User: The target is a flagellar FlaF family protein from Alphaproteobacteria.

Target sequence: MTLNPYAAAETSAQPQNELEARALVRTASRLNNIKENWNEKSAELQEALDLNRKLWTIFITDVCDESNPLPVEIKQNIANLATFIFKQTFAIIAKPSPEALDTLININMNIARGLNEQSKRRIEEQQKKSEEQNPSQNNM

Starting minibinder sequence: MSRSEREELKKEASQILALSEIRLMLWRIVELVPEVKETGDEEALEEIEELMRKIVRILKENDLWEEFGDVIEEFFEIMRERIEDSD

Here is the predicted structure of the unmutated complex.
């Protein structure tokens, strides 16, 4: 529809949190599709679990980078959640079933929601600063 | 963040990387089970046993055995049962 080069540039410059939230939702959706179509799609389980593992490995690598500005408590919570994800993945590999996927699906969706909520809070805090940027409160 | 907290995060990152490598070995074991069942492939059985020993060693070396030993032992039991059963 649009041939605007600025739209293409804006897409390629999306923030890391939005890309990660989208990957979490996409991976959870693929797992849910396998769950709902188990008889036909359980053969795709290994690849879907591999993608989820790769995503969480990227999360851990990024979180444990010393330059990552997140608070240490948040980094530790993400690391602990990742070990739980791996333990659940090992259990699923041992005994695959459609119901076993629920935990992974729910965790990915909850983390994606949390990333989106973090982005919304930053926007709301920027709006509050702008609305509260009254000469008596702030100089900007 | 203190030096101690930084060192703990680096240990947790190393543990996660070890778990990621163990996952590949678990899938390799799953892949080899039918070869043992269908053909009695002795080389495939030997590879499964080597992978099981390597998984245990890696978990112990990374201080993960206490947390993961139960799920890994259950995995090994299930794989051995599948080799012995003709499902």
């Amino acid at each position: 529809m649009t041939l605007n080069p600025y739209a293409a540039a804006e897409t390629s410059a999306q923030p890391q949190n939005e890309l990660e939230a989208r990957a979490l939702v996409r991976t959870a959706s693929r797992l849910n599709n396998i769950k709902e179509n188990w008889n036909e799609k359980s053969a795709e389980l290994q690849e879907a679990l591999d993608l989820n593992r790769k995503l969480w490995t990227i999360f851990i690598t990024d979180v444990c980078d010393e330059s990552n500005p997140l608070p240490v408590e948040i980094k530790q919570n993400i690391a602990n959640l990742a070990t739980f994800i791996f333990k659940q993945t090992f259990a699923i590999i041992a005994k695959p079933s459609p119901e076993a996927l629920d935990t992974l699906i729910n965790i990915n969706m909850n983390i994606a929601r949390g990333l989106n909520e973090q982005s919304k809070r930053r926007i709301e805090e920027q709006q509050k600063k702008s609305e509260e940027q009254n000469p008596s409160q702030n100089n900007m | 963040m203190s030096r101690s907290e930084r060192e703990e995060l680096k240990k947790e990152a190393s543990q996660i990387l070890a778990l990621s490598e163990i996952r590949l070995m678990l899938w390799r074991i799953v892949e080899l089970v039918p070869e043992v069942k269908e053909t009695g492939d002795e080389e495939a059985l030997e590879e499964i046993e080597e992978l099981m020993r390597k998984i245990v060693r890696i978990l112990k070396e990374n201080d993960l055995w206490e947390e993961f030993g139960d799920v890994i032992e259950e995995f090994f039991e299930i794989m051995r049962e599948r080799i012995e059963d003709s499902d």

The structures and binding effects discussed here all come from prediction, not measurement.

What does V30H do in the binder's first helix?

Model: Computed binding goes down with V30H. The binder's valine only grazes target I93, and with histidine there the binder can no longer be placed reliably on the target. A larger, more polar ring may fit poorly beside that hydrophobic residue. The starting design remains the parent sequence.

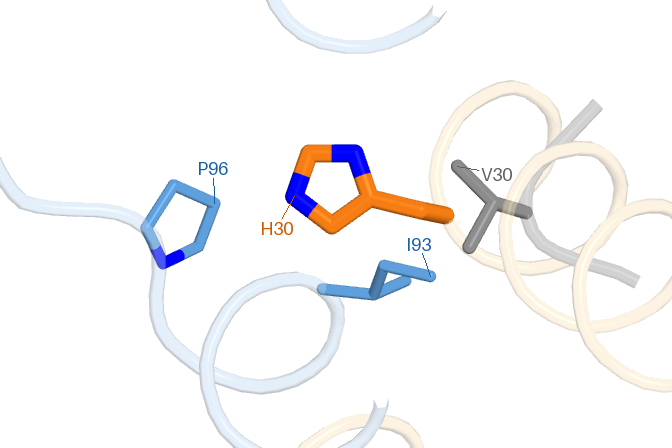
V30H near target I93 and P96, with the old side chain in gray, the new one in orange and target residues in blue. Throughout, dashed lines are the polar contacts of just the one model drawn; the description keeps to bonds found in a majority of the models.

User: What about E42Q, in the binder's second helix?

Model: Predicted affinity is essentially unchanged. Neither glutamate nor glutamine keeps up a contact with the target, which probably explains why removing the charge matters so little. Elsewhere, binder R23 settles against target D50, without evident benefit. The edit is not kept.

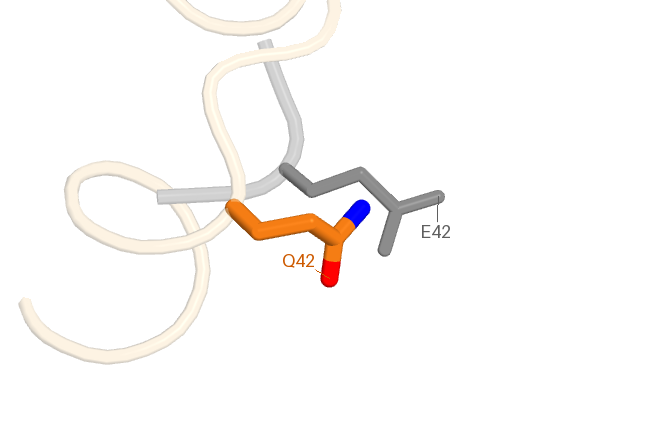
E42Q on the binder, with no target residue near enough to be drawn.

User: How does A13K in the first helix fare?

Model: It brings a large predicted gain. Both alanine and lysine rest against target C64, and binder R23 picks up packing with target D50. That packing also appears with the neutral E42Q, so the contacts do not readily explain the gain. Perhaps the long hydrocarbon stem of lysine covers the surface around C64 more fully than a methyl group can. A13K joins the parent sequence.

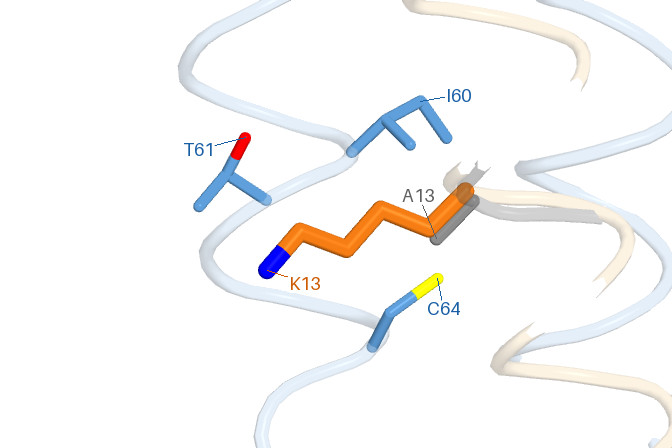
A13K with target I60, T61 and C64.

User: And I16L, one turn along that helix?

Model: This variant is expected to be a weaker binder. Binder I16 sits among target I60, A82, T83 and F86, and leucine reaches the same residues. Since the two side chains differ in branching rather than size, the likely cause is a poorer match to the shape of this largely hydrophobic patch. I16 stays.

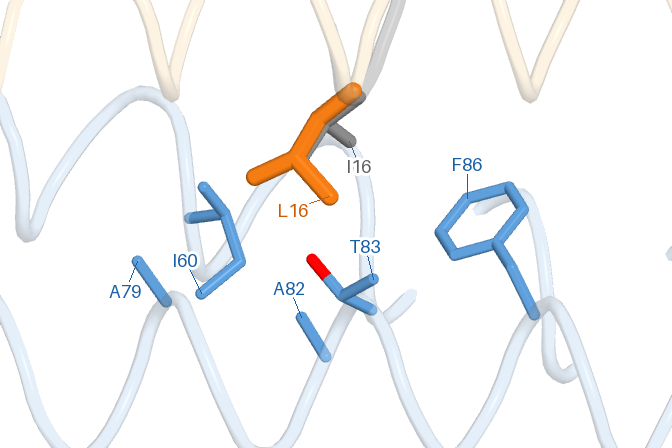
I16L with target I60, A79, A82, T83 and F86.

User: What happens with S20T, also in the first helix?

Model: Predicted affinity is lower. Binder S20 hydrogen-bonds to target R53 and lies against target F86, whereas threonine merely brushes R53. Binder I16 also loses touch with target T83, although binder M1 now meets target E66. Threonine retains a hydroxyl, but its added methyl may crowd the site and turn that group away from its partner. The parent sequence keeps S20.

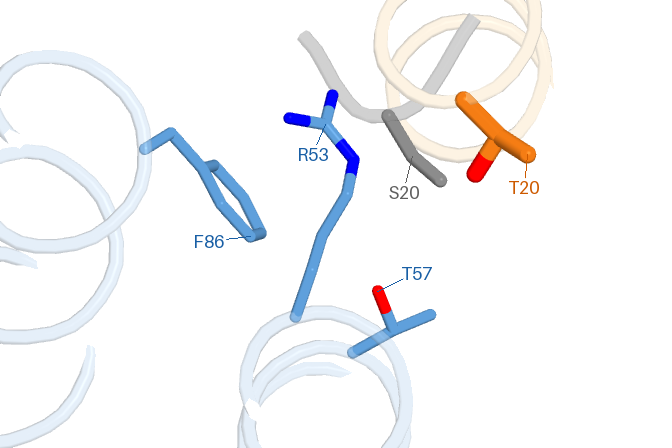
S20T with target R53, T57 and F86.

User: Further along that helix, what does L26H do?

Model: Computed binding goes down sharply. Binder L26 nestles against target F90 and I93, while the histidine variant has no dependable bound arrangement. Those target side chains are nonpolar and offer no hydrogen-bond partner for histidine's ring nitrogens, which plausibly makes the ring costly to bury. L26 is retained.

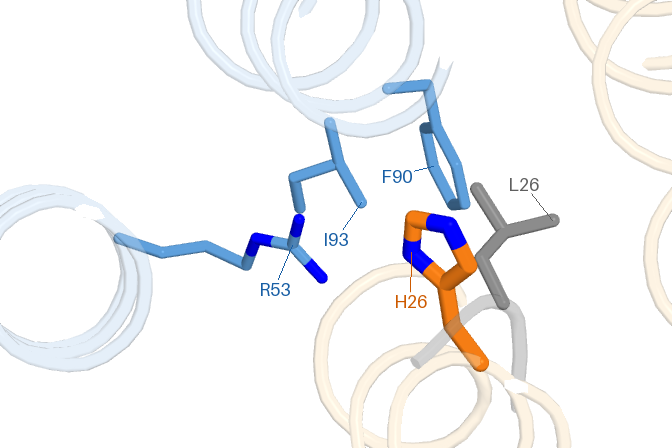
L26H with target R53, F90 and I93.

User: What is the effect of V71G, in the binder's third helix?

Model: The result is a large predicted loss. Valine fits against target K87, F90 and A91, but glycine holds no lasting contact. Nearby, binder F68 leaves target F86, binder D70 loses its salt bridge to target K87, and binder E67 trades its backbone hydrogen bond to K87 for a salt bridge. Glycine removes a hydrophobic side chain and tends to loosen helices, and either effect could unsettle this stretch. V71 stays.

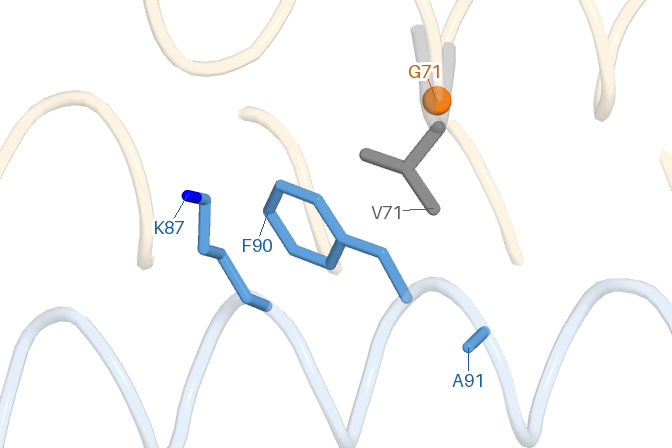
V71G with target K87, F90 and A91.

User: How about E5M, near the start of the first helix?

Model: Computed binding holds steady. Glutamate and methionine both lean on target V72. A hydrophobic side chain might seem a better neighbor for valine, but the carbon stem of glutamate may already supply what this contact can use. The parent sequence keeps E5.

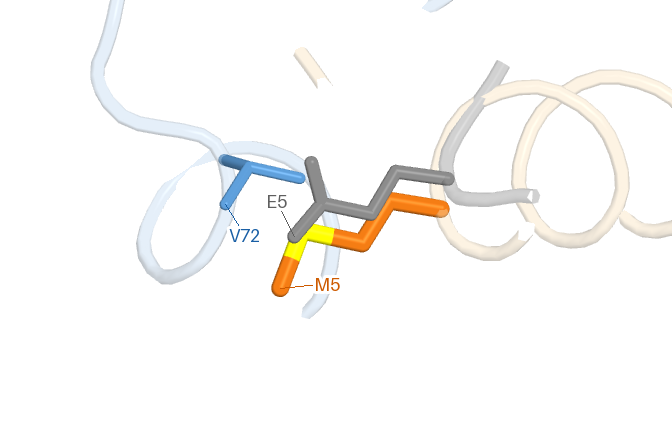
E5M with target V72.

User: Returning to binder position 13, what does K13S do?

Model: K13S is expected to reduce affinity greatly. Lysine lies against target C64, and with serine the binder's placement becomes uncertain. Alanine and serine are both short and both fare much worse than lysine, which suggests that reach matters here, though these variants do not separate length from positive charge. K13 remains.

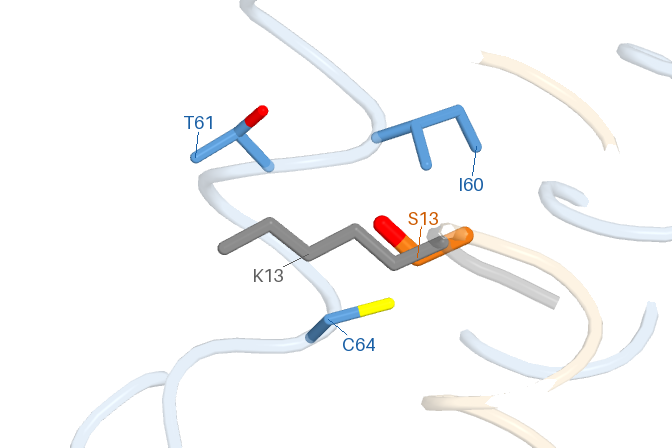
K13S with target I60, T61 and C64.

User: And I16T in the same helix?

Model: Predicted affinity is far lower. Threonine still touches target I60 and F86 but gives up isoleucine's contacts with target A82 and T83, and binder S20 comes away from F86. Threonine shares isoleucine's branching near the backbone but is smaller and polar. Together with I16L, this suggests that the site needs both hydrophobic bulk and a particular shape. The edit is dropped.

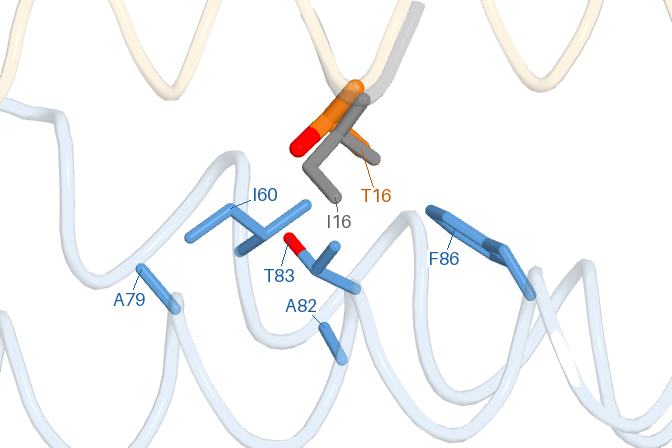
I16T with target I60, A79, A82, T83 and F86.

User: What comes of E12Y, also in the first helix?

Model: This variant is expected to be a much stronger binder. Glutamate rests on target A79, and tyrosine keeps that contact while adding a hydrogen bond to target N80. The small alanine probably leaves room for a flat ring to lie along the target helix, with its hydroxyl available to polar neighbors. The gain comes despite binder S20 losing its hydrogen bond to target R53. The parent sequence now carries E12Y and A13K.

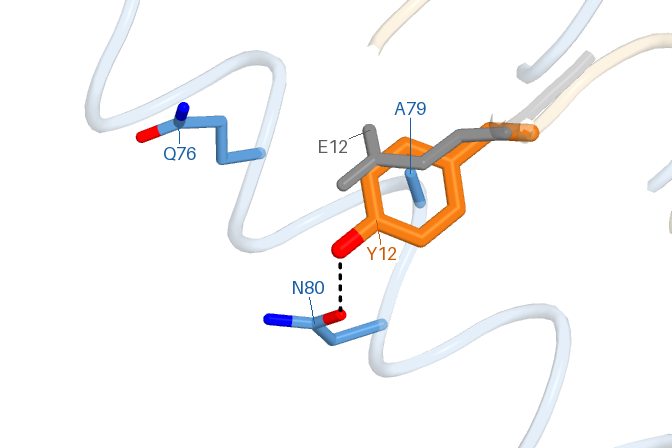
E12Y with target Q76, A79 and N80.

User: What does R23Q do, further along that helix?

Model: Computed binding goes up. Binder R23 forms a salt bridge with target D50 and a hydrogen bond to the backbone of target Q46, but it also presses close to the like charge of target R53. Glutamine instead hydrogen-bonds to the backbone of target L49 and tucks against target R53, T89, F90 and I93.

Binder S20 regains its hydrogen bond to R53, and both it and binder L24 now pack against that arginine. Relief of repulsion and a closer fit plausibly outweigh the lost salt bridge. R23Q is carried forward.

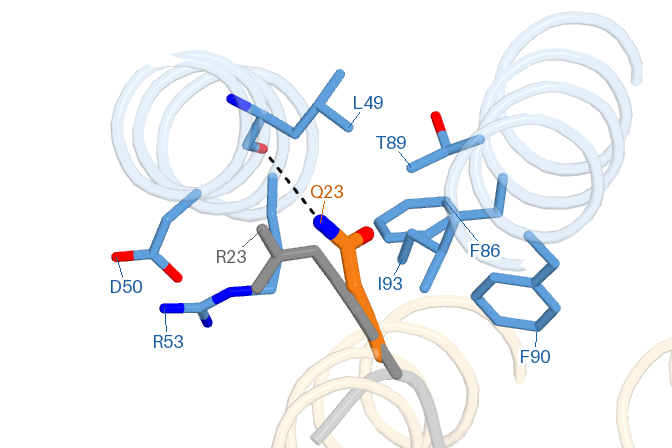
R23Q with target L49, D50, R53, F86, T89, F90 and I93.

User: How does E67S in the third helix compare?

Model: There is no appreciable predicted change. The hydrogen bond to target K87 comes from the binder's backbone, so serine makes it just as glutamate does, which may be why the side chain matters little. Binder F75 loses contact with target I93 at no apparent cost. The parent sequence keeps E67.

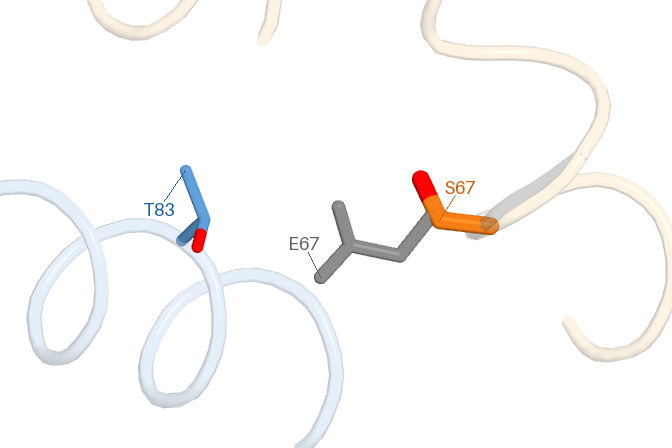
E67S with target T83.

User: What about S20D, back in the first helix?

Model: Predicted affinity stays about level. In the current parent sequence, binder S20 hydrogen-bonds to target R53 and T57 and sits against R53 and target F86. Aspartate forms a salt bridge with R53, hydrogen-bonds to T57 and packs against both, but no longer meets F86. Binder I16 also gains contact with T57.

The salt bridge may only repay the lost packing and the cost of stripping water from a charge. Unlike threonine, tried on an earlier parent sequence, both residues engage R53 closely. S20 stays.

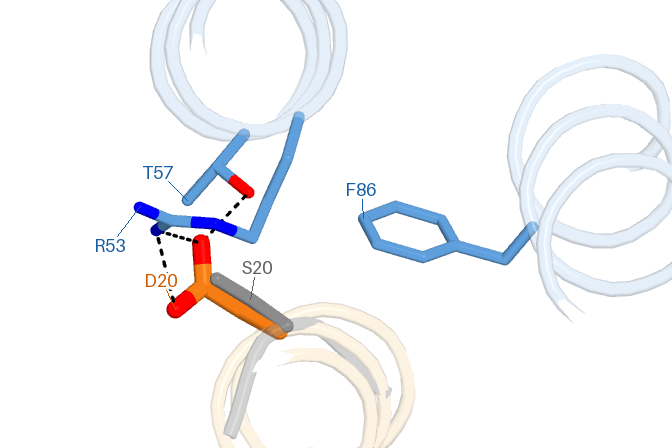
S20D with target R53, T57 and F86.

User: And L24I, a turn further on?

Model: This variant is expected to bind about as well as the parent sequence. Leucine and isoleucine each lie alongside target R53. Contact with a flexible arginine is presumably more forgiving of branching than the patch around binder I16. The edit is not adopted.

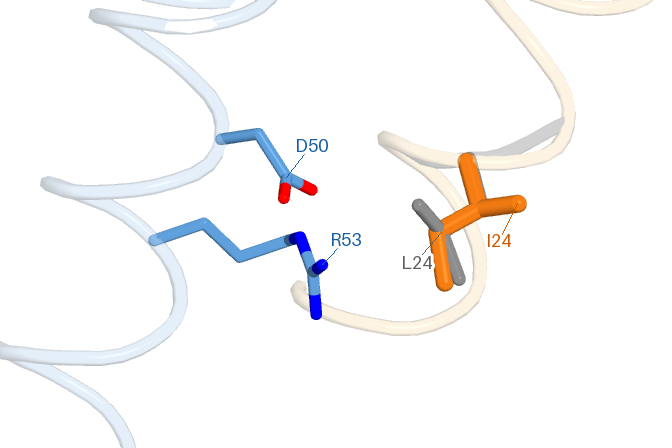
L24I with target D50 and R53.

User: What does R6K do near the binder's N-terminus?

Model: Computed binding is much the same. Arginine touches target E66 and forms a salt bridge with it, while lysine keeps only the packing. Binder I78 also loses contact with target K95. Salt bridges exposed to water often contribute little, which may be the case here. R6 is retained.

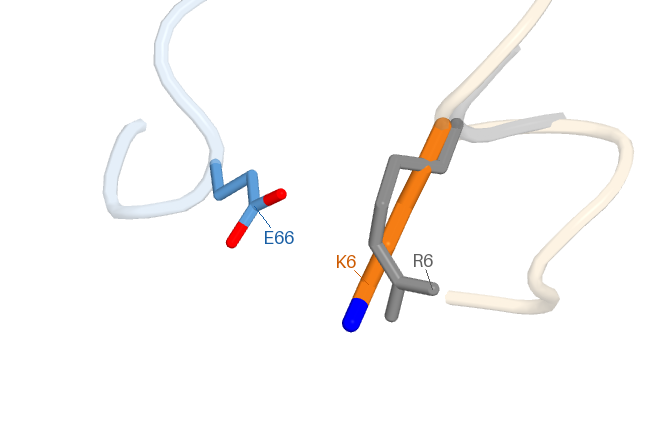
R6K with target E66.

User: Which design comes out best overall?

Model: It is the one combining E12Y, A13K and R23Q. Its predicted affinity is far higher than that of the starting design, and its interface is modelled with confidence.

Final sequence: MSRSEREELKKYKSQILALSEIQLMLWRIVELVPEVKETGDEEALEEIEELMRKIVRILKENDLWEEFGDVIEEFFEIMRERIEDSD

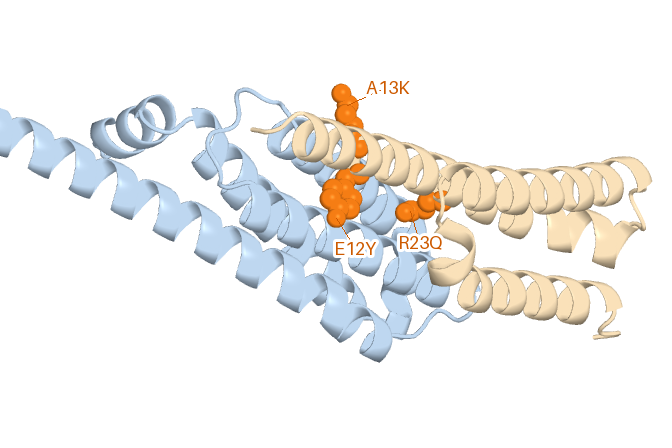
The whole final complex, with the target in pale blue, the binder in pale orange and the side chains that differ from the start as orange spheres.

User: What does this target want from a binder?

Model: The predictions favor a hydrophobic face built from the binder's first and third helices. It has isoleucine at 16 against target I60, A82, T83 and F86, leucine at 26 against target F90 and I93, and valine at 71 against target K87, F90 and A91. Binder L19, I22, F68 and I72 also surround F90, though no variant tests them.

Around that core, they favor tyrosine at binder position 12, over target A79. Its hydrogen bond to target N80 is less certain, since the final model shows only packing with target Q76 and A79. They also favor a long lysine at 13 beside target C64 and, near target R53, a neutral glutamine at 23 with serine or aspartate at 20. Binder positions 5, 6, 24, 42 and 67 tolerate the edits tried.

On the binder, the predictions argue against short side chains at 13, altered branching or a smaller polar residue at 16, threonine at 20, arginine at 23 beside the target's own positive charge, histidine at 26 or 30, and glycine at 71.